Designing a Minibinder for Ribosomal Protein bL9

A protein surface that mixes nonpolar side chains with amides and charges poses a chemical problem: a binder must displace water from it while compensating for any polar interactions lost in the process. The site considered here, on the bacterial large ribosomal subunit protein bL9, is such a surface, assembled from helices, strands and loops.

Target sequence: MKVIMLQTVKKVGKQGEIIEVSEGYARNFLIPKGYAVEASKGNVKVLDDKKQAEQRKKEKELKEAKEYAEKISNIKLEILTKAGEGGKLFGSVTSKEIASLLADKGIKVDKRKIELPEPIKSLGEYNIPIKLHREVTATVKLVIIPQ

The starting design, a helical minibinder of 66 residues: PKYGPEESEKRLYPLIKEIINLGSAREPTIEKLRAMLRALDELADSEGVRVQRRNAEAMLKYLESQ

Predicted starting complex, target first:
């Protein structure tokens, strides 16, 4: 009989797979334990609807991340600070401060997603990468200028 | 049956979804399965209703034997 796997079972089948098994194996093991259900038109339709909804959710999340990245790319963060000789800052600019500046602009990002290997210690212009999604990295411009 | 064929098909879809989710999440309980069987008993007879009844009864029998 045909069954739809609800869980991956080693040496039997992967979750979401329709497989042919003996009726006894299905009715006495797979179905009672909730590892599979009978492959009916209704069960196949529900499974297909679930897969399509998951795909649409992934596509929506990716699209939203790209739109957010584009919004961030249009933002220029400015820091006015005192600097010493050679343009050296007396302190440094960290991911925490960058996240705070973005929040002031209405952009909420996790500071851990700001790719800043070391704090910024000099005046200048910086392009700061922000990982918004597995496939989407935004770039925000940061300008540190003397006051 | 409490519901005619058209209304029964509308009500069957969420019950199918619930059985699939219970199996996938490994969260079936005797109470949930009995509630599902009562809901299926209100529906007009169909192959879809009979399949879901068999699925729910098999899971319930297993849990009751534990």
């Amino acid at each position: 009989m045909k069954v739809i796997m609800l869980q991956t079972v080693k040496k039997v089948g992967k979750q979401g797979e329709i497989i042919e098994v003996s009726e006894g194996y299905a009715r006495n093991f797979l179905i009672p334990k909730g590892y599979a259900v009978e492959a009916s038109k209704g069960n196949v339709k529900v499974l297909d609807d679930k897969k399509q909804a998951e795909q649409r959710k992934k596509e929506k999340e990716l699209k939203e991340a790209k739109e957010y990245a584009e919004k961030i790319s249009n933002i220029k963060l400015e820091i006015l600070t005192k600097a010493g000789e050679g343009g050296k800052l007396f302190g440094s600019v960290t991911s925490k401060e960058i996240a705070s500046l973005l929040a002031d602009k209405g952009i909420k990002v996790d500071k851990r997603k700001i790719e800043l290997p070391e704090p910024i210690k000099s005046l200048g212009e910086y392009n700061i990468p922000i990982k918004l999604h597995r496939e989407v990295t935004a770039t925000v411009k940061l300008v540190i200028i003397p006051q | 049956p409490k519901y005619g064929p058209e209304e029964s098909e509308k009500r069957l879809y969420p019950l199918i979804k619930e059985i699939i989710n219970l199996g996938s999440a490994r969260e079936p309980t005797i109470e949930k399965l009995r509630a599902m069987l009562r809901a299926l008993d209100e529906l007009a007879d169909s192959e879809g209703v009979r399949v879901q009844r068999r699925n729910a009864e098999a899971m319930l029998k297993y849990l009751e034997s534990q």

All complexes are computed models, and all outcomes are predictions rather than measurements. Each round edits the reference, meaning the best design so far. Residues of bL9 are identified as the target's, and all others belong to the binder.

1. The edit I19S, in helix 1, is far inferior to the starting design by the score. Ile19 only grazes target Leu6 and Val37, yet with serine the binder can no longer be placed reliably. Such light contact does not explain the loss, though a nonpolar side chain here may support the binder's own fold. Ile19 stays.

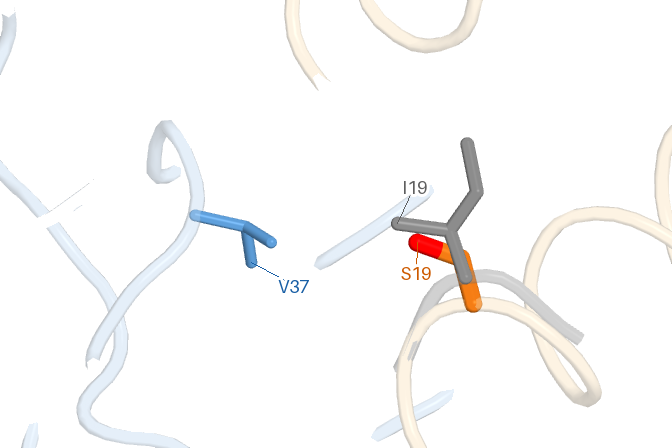
I19S is shown near target Val37, with the old side chain in gray, the new one in orange and the target residue in blue. Dashes in these pictures mark polar contacts in a single prediction; the text follows the consensus of the predictions, so the two can differ.

2. With G4S, in a loop near the amino terminus, the score is about level. Neither glycine nor serine keeps in contact with the target. Elsewhere Met59 comes to rest against target Gly34, without evident benefit, and the reference is unchanged.

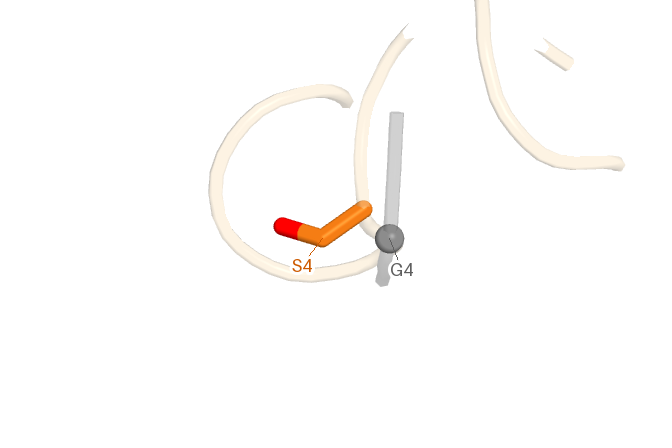
G4S is shown with no target residue near enough to draw.

3. In helix 3, M59I proves inferior by the score. Met59 lies against target Pro32, whereas isoleucine meets target Val37. Helix 1 also adjusts: Ile20 trades target Leu6 for target Asn43, and the Gly23 backbone gains a hydrogen bond to target Gln15. The stiffer, branched side chain may seat the binder differently, and the edit is dropped.

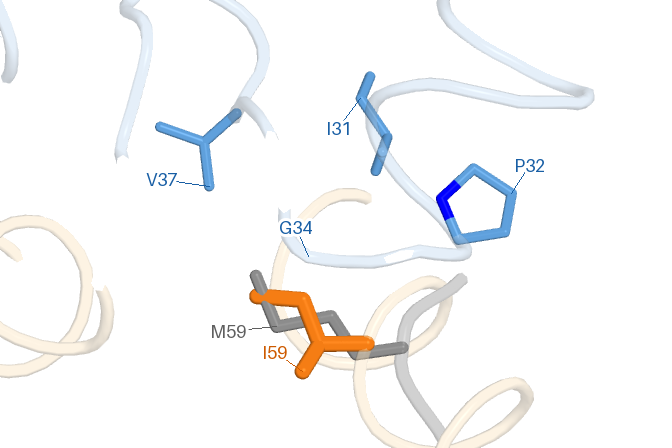
M59I appears with target Ile31, Pro32, Gly34 and Val37.

4. By the score, Q52H in helix 3 is far inferior. Gln52 forms a hydrogen bond with target Asn43, while the histidine variant yields no dependable model of the complex. A rigid imidazole ring may fit poorly where a flexible amide is accommodated. The reference keeps glutamine.

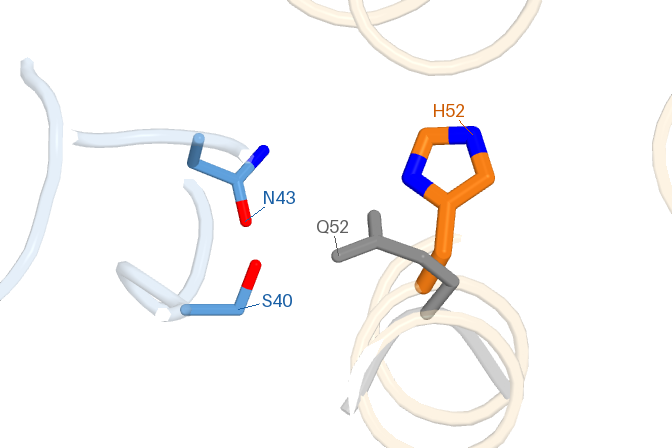
Target Ser40 and Asn43 are drawn beside Q52H.

5. Further along helix 3, Y62I gives a design that is far inferior by the score. Tyr62 rests against target Pro32 and Lys33, and with isoleucine the binding arrangement becomes uncertain. An aromatic ring offers a broad face to proline and to the methylene groups of lysine, which a shorter aliphatic group probably cannot match. Tyrosine is retained.

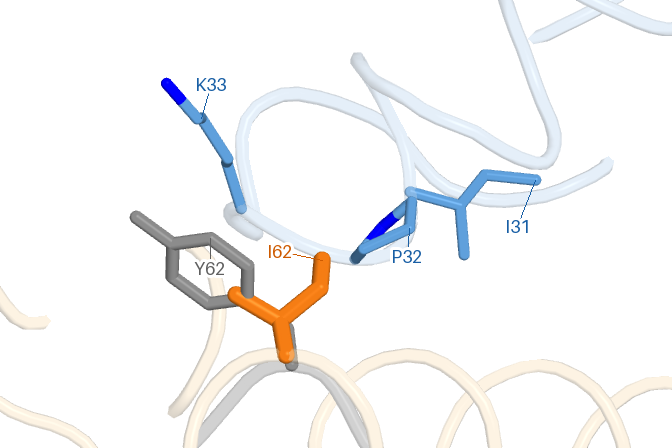
Y62I is laid onto the earlier design's pose, with target Ile31, Pro32 and Lys33.

6. The helix 3 edit Q52A leaves the score essentially unchanged and is not adopted. Alanine gives up the hydrogen bond to target Asn43 and makes no lasting contact in its place, so that bond appears dispensable. This suggests that the loss in round 4 comes from what histidine introduces, perhaps its shape, more than from the missing amide.

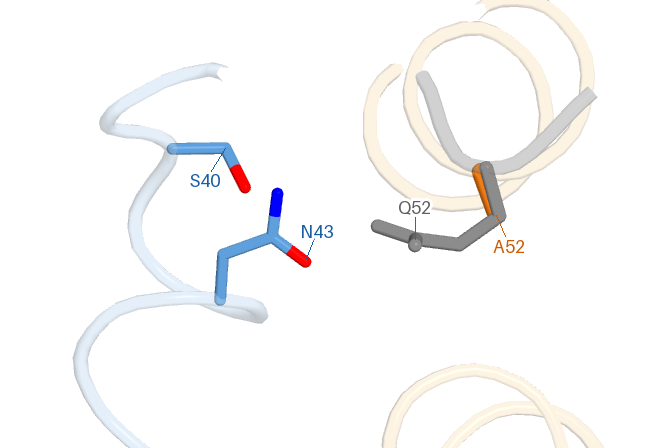
Q52A is shown with target Ser40 and Asn43.

7. In helix 1, I20F is superior by the score. Ile20 contacts target Leu6 and Val46. Phenylalanine keeps these partners and also reaches target Ile4, Val37, Asn43 and Leu47. The larger ring plausibly covers a mostly nonpolar patch that isoleucine leaves partly open to water. This design becomes the reference.

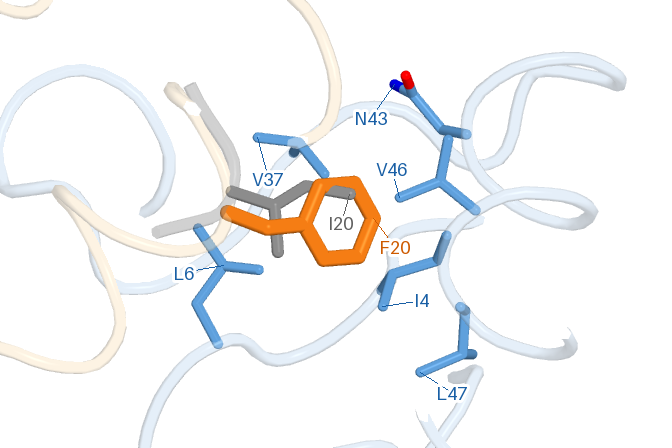
I20F is drawn among target Ile4, Leu6, Val37, Asn43, Val46 and Leu47.

8. One helical turn away, K17I yields a design superior by the score. Like lysine, isoleucine touches target Val46, but it also lies against target Lys50, which now contacts Phe20 and forms a hydrogen bond with Asn21. Removing a positive charge may let the target lysine approach, while giving its hydrocarbon stem a nonpolar neighbor. K17I is carried forward with I20F.

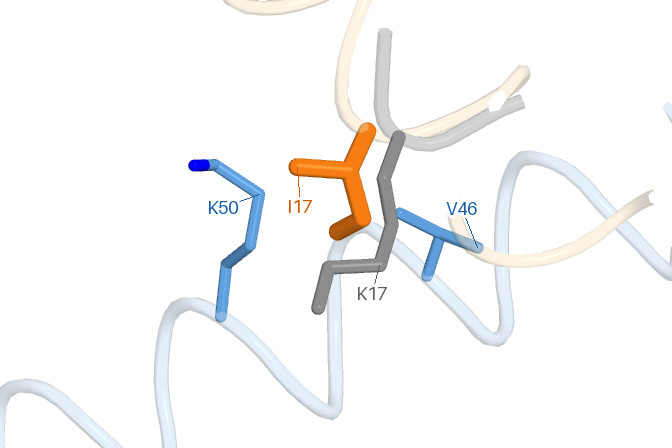
K17I appears beside target Val46 and Lys50.

9. The score registers no real change for E18M in helix 1. Neither side chain engages the target steadily. Asn55 gains a hydrogen bond to the backbone of target Glu38, but Phe20 leaves target Val37, and the hydrogen bonds from Asn21 to target Lys50 and from Gly23 to target Gln7 disappear. The reference stands.

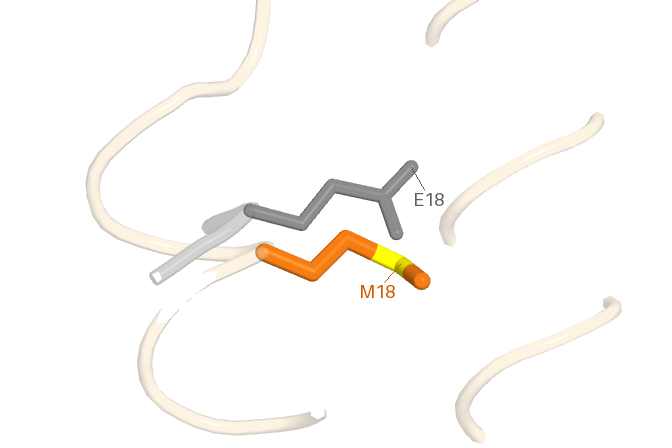
E18M is shown with no target residue within drawing range.

10. The edit I19L, in helix 1, is on a par with the reference by the score. Isoleucine here brushes target Leu6, whereas leucine settles against target Val37. Taken with round 1, this suggests that the position needs nonpolar bulk but tolerates different branching. Ile19 is kept.

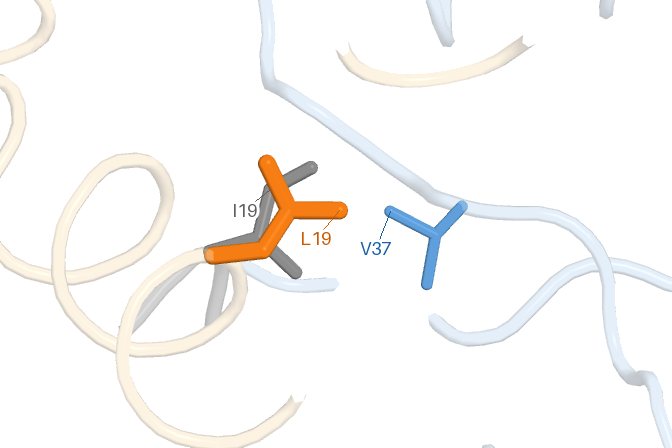
I19L is drawn with target Val37.

11. Also in helix 1, I16K comes out inferior by the score. Ile16 sits against target Asn43 and Val46, while lysine contacts target Gly42 and Val46. Ile19 gains target Val37, and Gln52 loses its hydrogen bond to target Asn43. Since that bond seems dispensable, partial burial of a charge is the likelier cost. The edit is set aside.

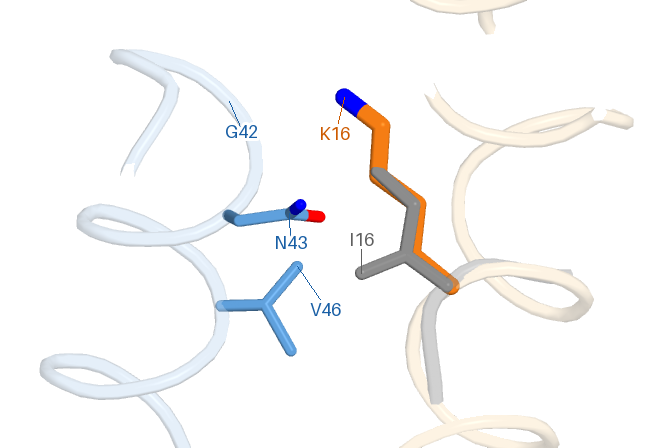
Target Gly42, Asn43 and Val46 are shown around I16K.

12. The combination Y13K/G23A/P28L, spanning helix 1 and the following loop, is superior by the score. Lys13 still touches target Val46 but lacks the tyrosine's packing and hydrogen bond with target Asp49. Ala23 preserves the backbone hydrogen bond to target Gln7 and adds contact with target Leu6. Leu28 skims target Gly34, where proline has no steady partner. Elsewhere, Ile16 reaches target Leu47, and Asn55 meets target Glu38 and bonds to its backbone, while Phe20 loses target Ile4, Val37 and Asn43. Alanine may stabilize the helix while adding nonpolar contact, but no edit can be credited separately. All three enter the reference.

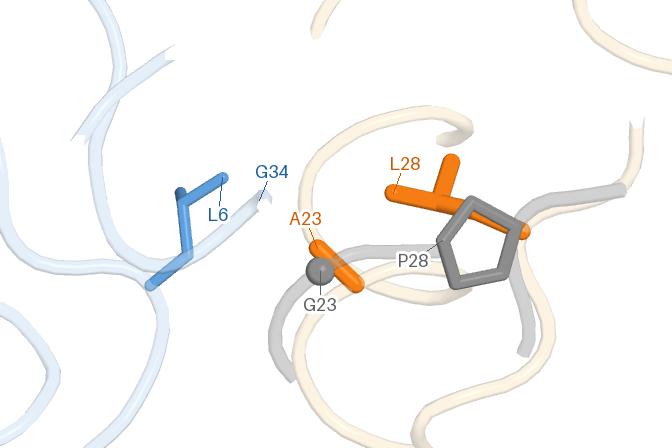
G23A and P28L are shown with target Leu6 and Gly34.

13. At the end of helix 1, S24T makes little difference to the score. Serine lies at the fringe of target Leu6, Gln7 and Gln15, and threonine forms a hydrogen bond with the backbone of target Leu6. The new bond may merely replace one made with water. Ser24 remains.

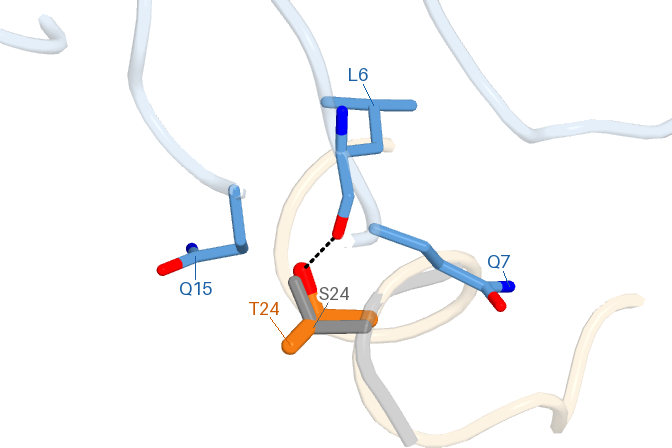
S24T appears with target Leu6, Gln7 and Gln15.

14. The helix 3 edit N55K is far inferior by the score. Asn55 fits against target Val37 and Glu38 and bonds to the latter's backbone, but the lysine variant has no trustworthy placement. A compact, neutral amide probably suits this close approach to a strand better than a long, charged chain does. Asparagine is retained.

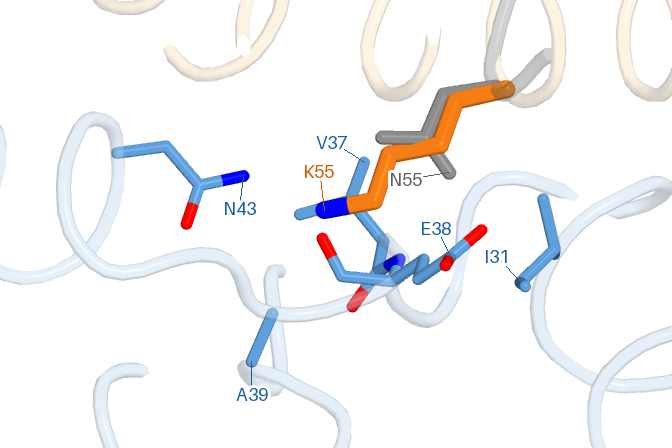
N55K is laid onto the earlier design's pose, with target Ile31, Val37, Glu38, Ala39 and Asn43.

15. Made together, N21E/L28S/Y62D give a design far inferior by the score. In the reference, Asn21 in helix 1 bonds to target Lys50, Leu28 in the loop grazes target Gly34, and Tyr62 in helix 3 covers target Pro32 and Lys33. The variant cannot be positioned with confidence and is discarded. Round 5 makes loss of the ring a reasonable suspect, although the other edits may contribute.

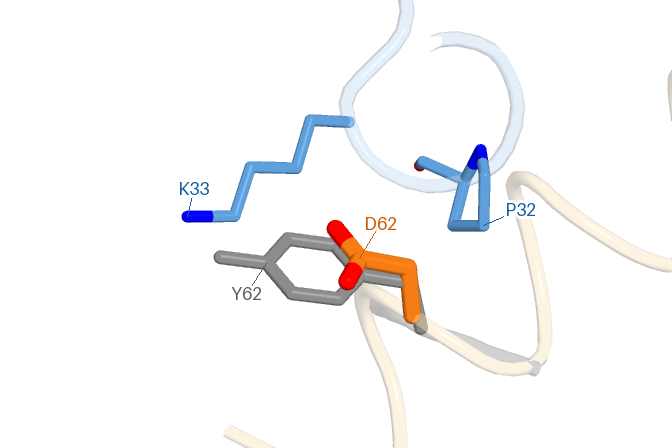
Y62D is laid onto the earlier design's pose beside target Pro32 and Lys33.

16. With A23W, in helix 1, the design is far inferior by the score. Tryptophan contacts target Leu6 and Gln7, but the backbone hydrogen bond to the latter is gone. Although Phe20 gains target Val46, Lys13 loses it, Ile16 loses target Leu47 and Ile17 loses target Lys50. The bulky indole probably displaces the helix at a point where glycine and alanine both fit. Ala23 stays.

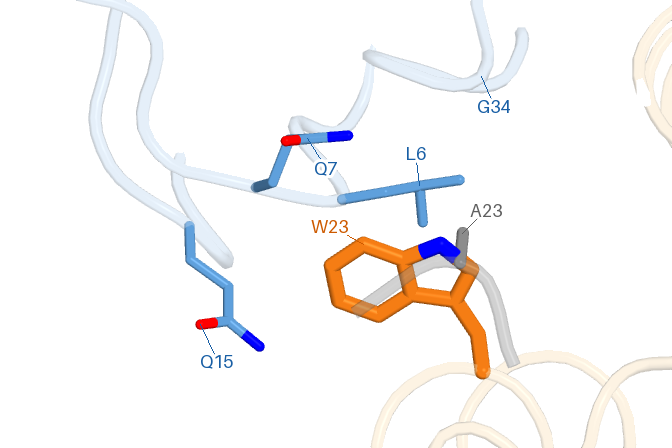
A23W is drawn with target Leu6, Gln7, Gln15 and Gly34.

17. By the score, V51D in helix 3 is inferior. Valine rests against target Glu38 and Ser40. Aspartate forms a hydrogen bond with that serine but brings a negative charge close to the glutamate, a likely source of repulsion. Helix 1 contacts also shift: Lys13 gains a salt bridge to target Asp49 and Phe20 regains target Val37 and Asn43, while some packing with target Val46 and Leu47 is lost. The reference is unchanged.

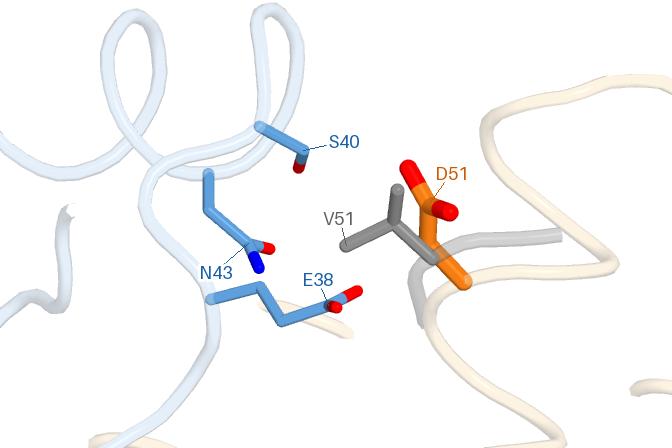
V51D is shown with target Glu38, Ser40 and Asn43.

18. At the same position, V51E is also inferior by the score. In place of valine's packing, glutamate forms hydrogen bonds with target Ser40 and Asn43, yet its charge still lies near target Glu38. Helix 1 gains the same contacts as in round 17, while Lys13 loses target Val46 and Ile16 loses target Asn43 and Leu47. With either acid, repulsion and lost packing seem to outweigh the new polar bonds. Val51 is kept.

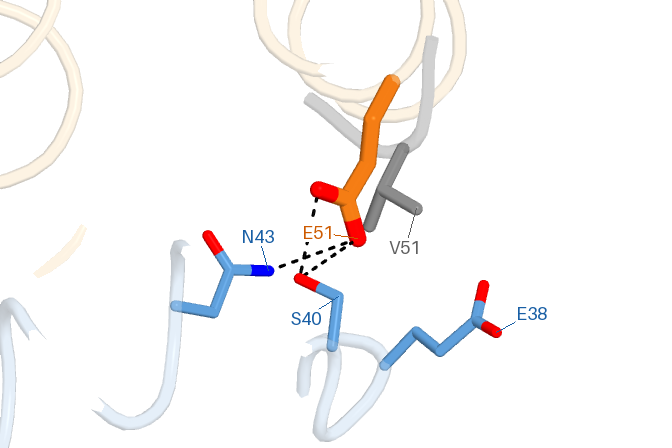
Target Glu38, Ser40 and Asn43 are drawn around V51E.

The best design overall is the reference from round 12, which carries Y13K/K17I/I20F/G23A/P28L. It is far superior to the starting design by the score, and its interface is predicted with confidence.

Final sequence: PKYGPEESEKRLKPLIIEIFNLASARELTIEKLRAMLRALDELADSEGVRVQRRNAEAMLKYLESQ

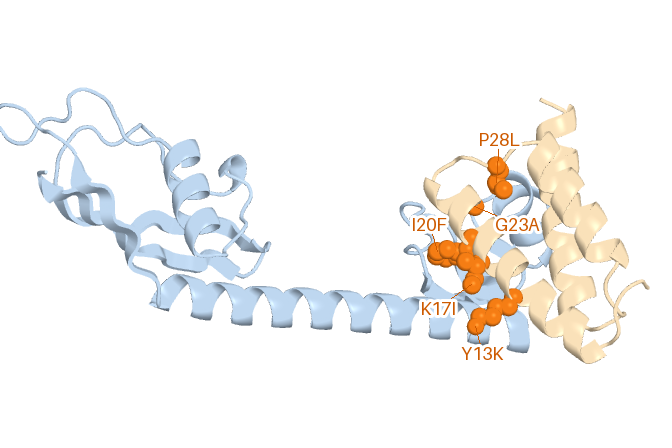
The whole final complex is shown with the target in pale blue, the binder in pale orange and the side chains that differ from the start as orange spheres.

For this target, the predictions favor a nonpolar face on helix 1, directed at target Leu6, Val46, Leu47 and the stem of target Lys50. That face uses aliphatic side chains at binder positions 16 and 17, an aromatic ring at 20 and a small residue at 23, whose backbone bonds to target Gln7. Isoleucine or leucine serves at 19. At its margins, Asn21 and Arg26 form hydrogen bonds with target Lys50 and Gln7, respectively, though neither is tested alone.

On helix 3, the predictions favor an uncharged side chain such as valine at 51, a compact amide at 55 beside the target strand, methionine over isoleucine at 59, and tyrosine at 62 over target Pro32 and Lys33. Arg54 adds a modeled salt bridge to target Glu38, despite lying near target Arg27. The choices to avoid are lysine at 16 or 55, serine at 19, bulk at 23, an acid at 51, histidine at 52 and loss of the ring at 62. Predicted binding here appears to gain more from well-fitted nonpolar contact than from additional hydrogen bonds.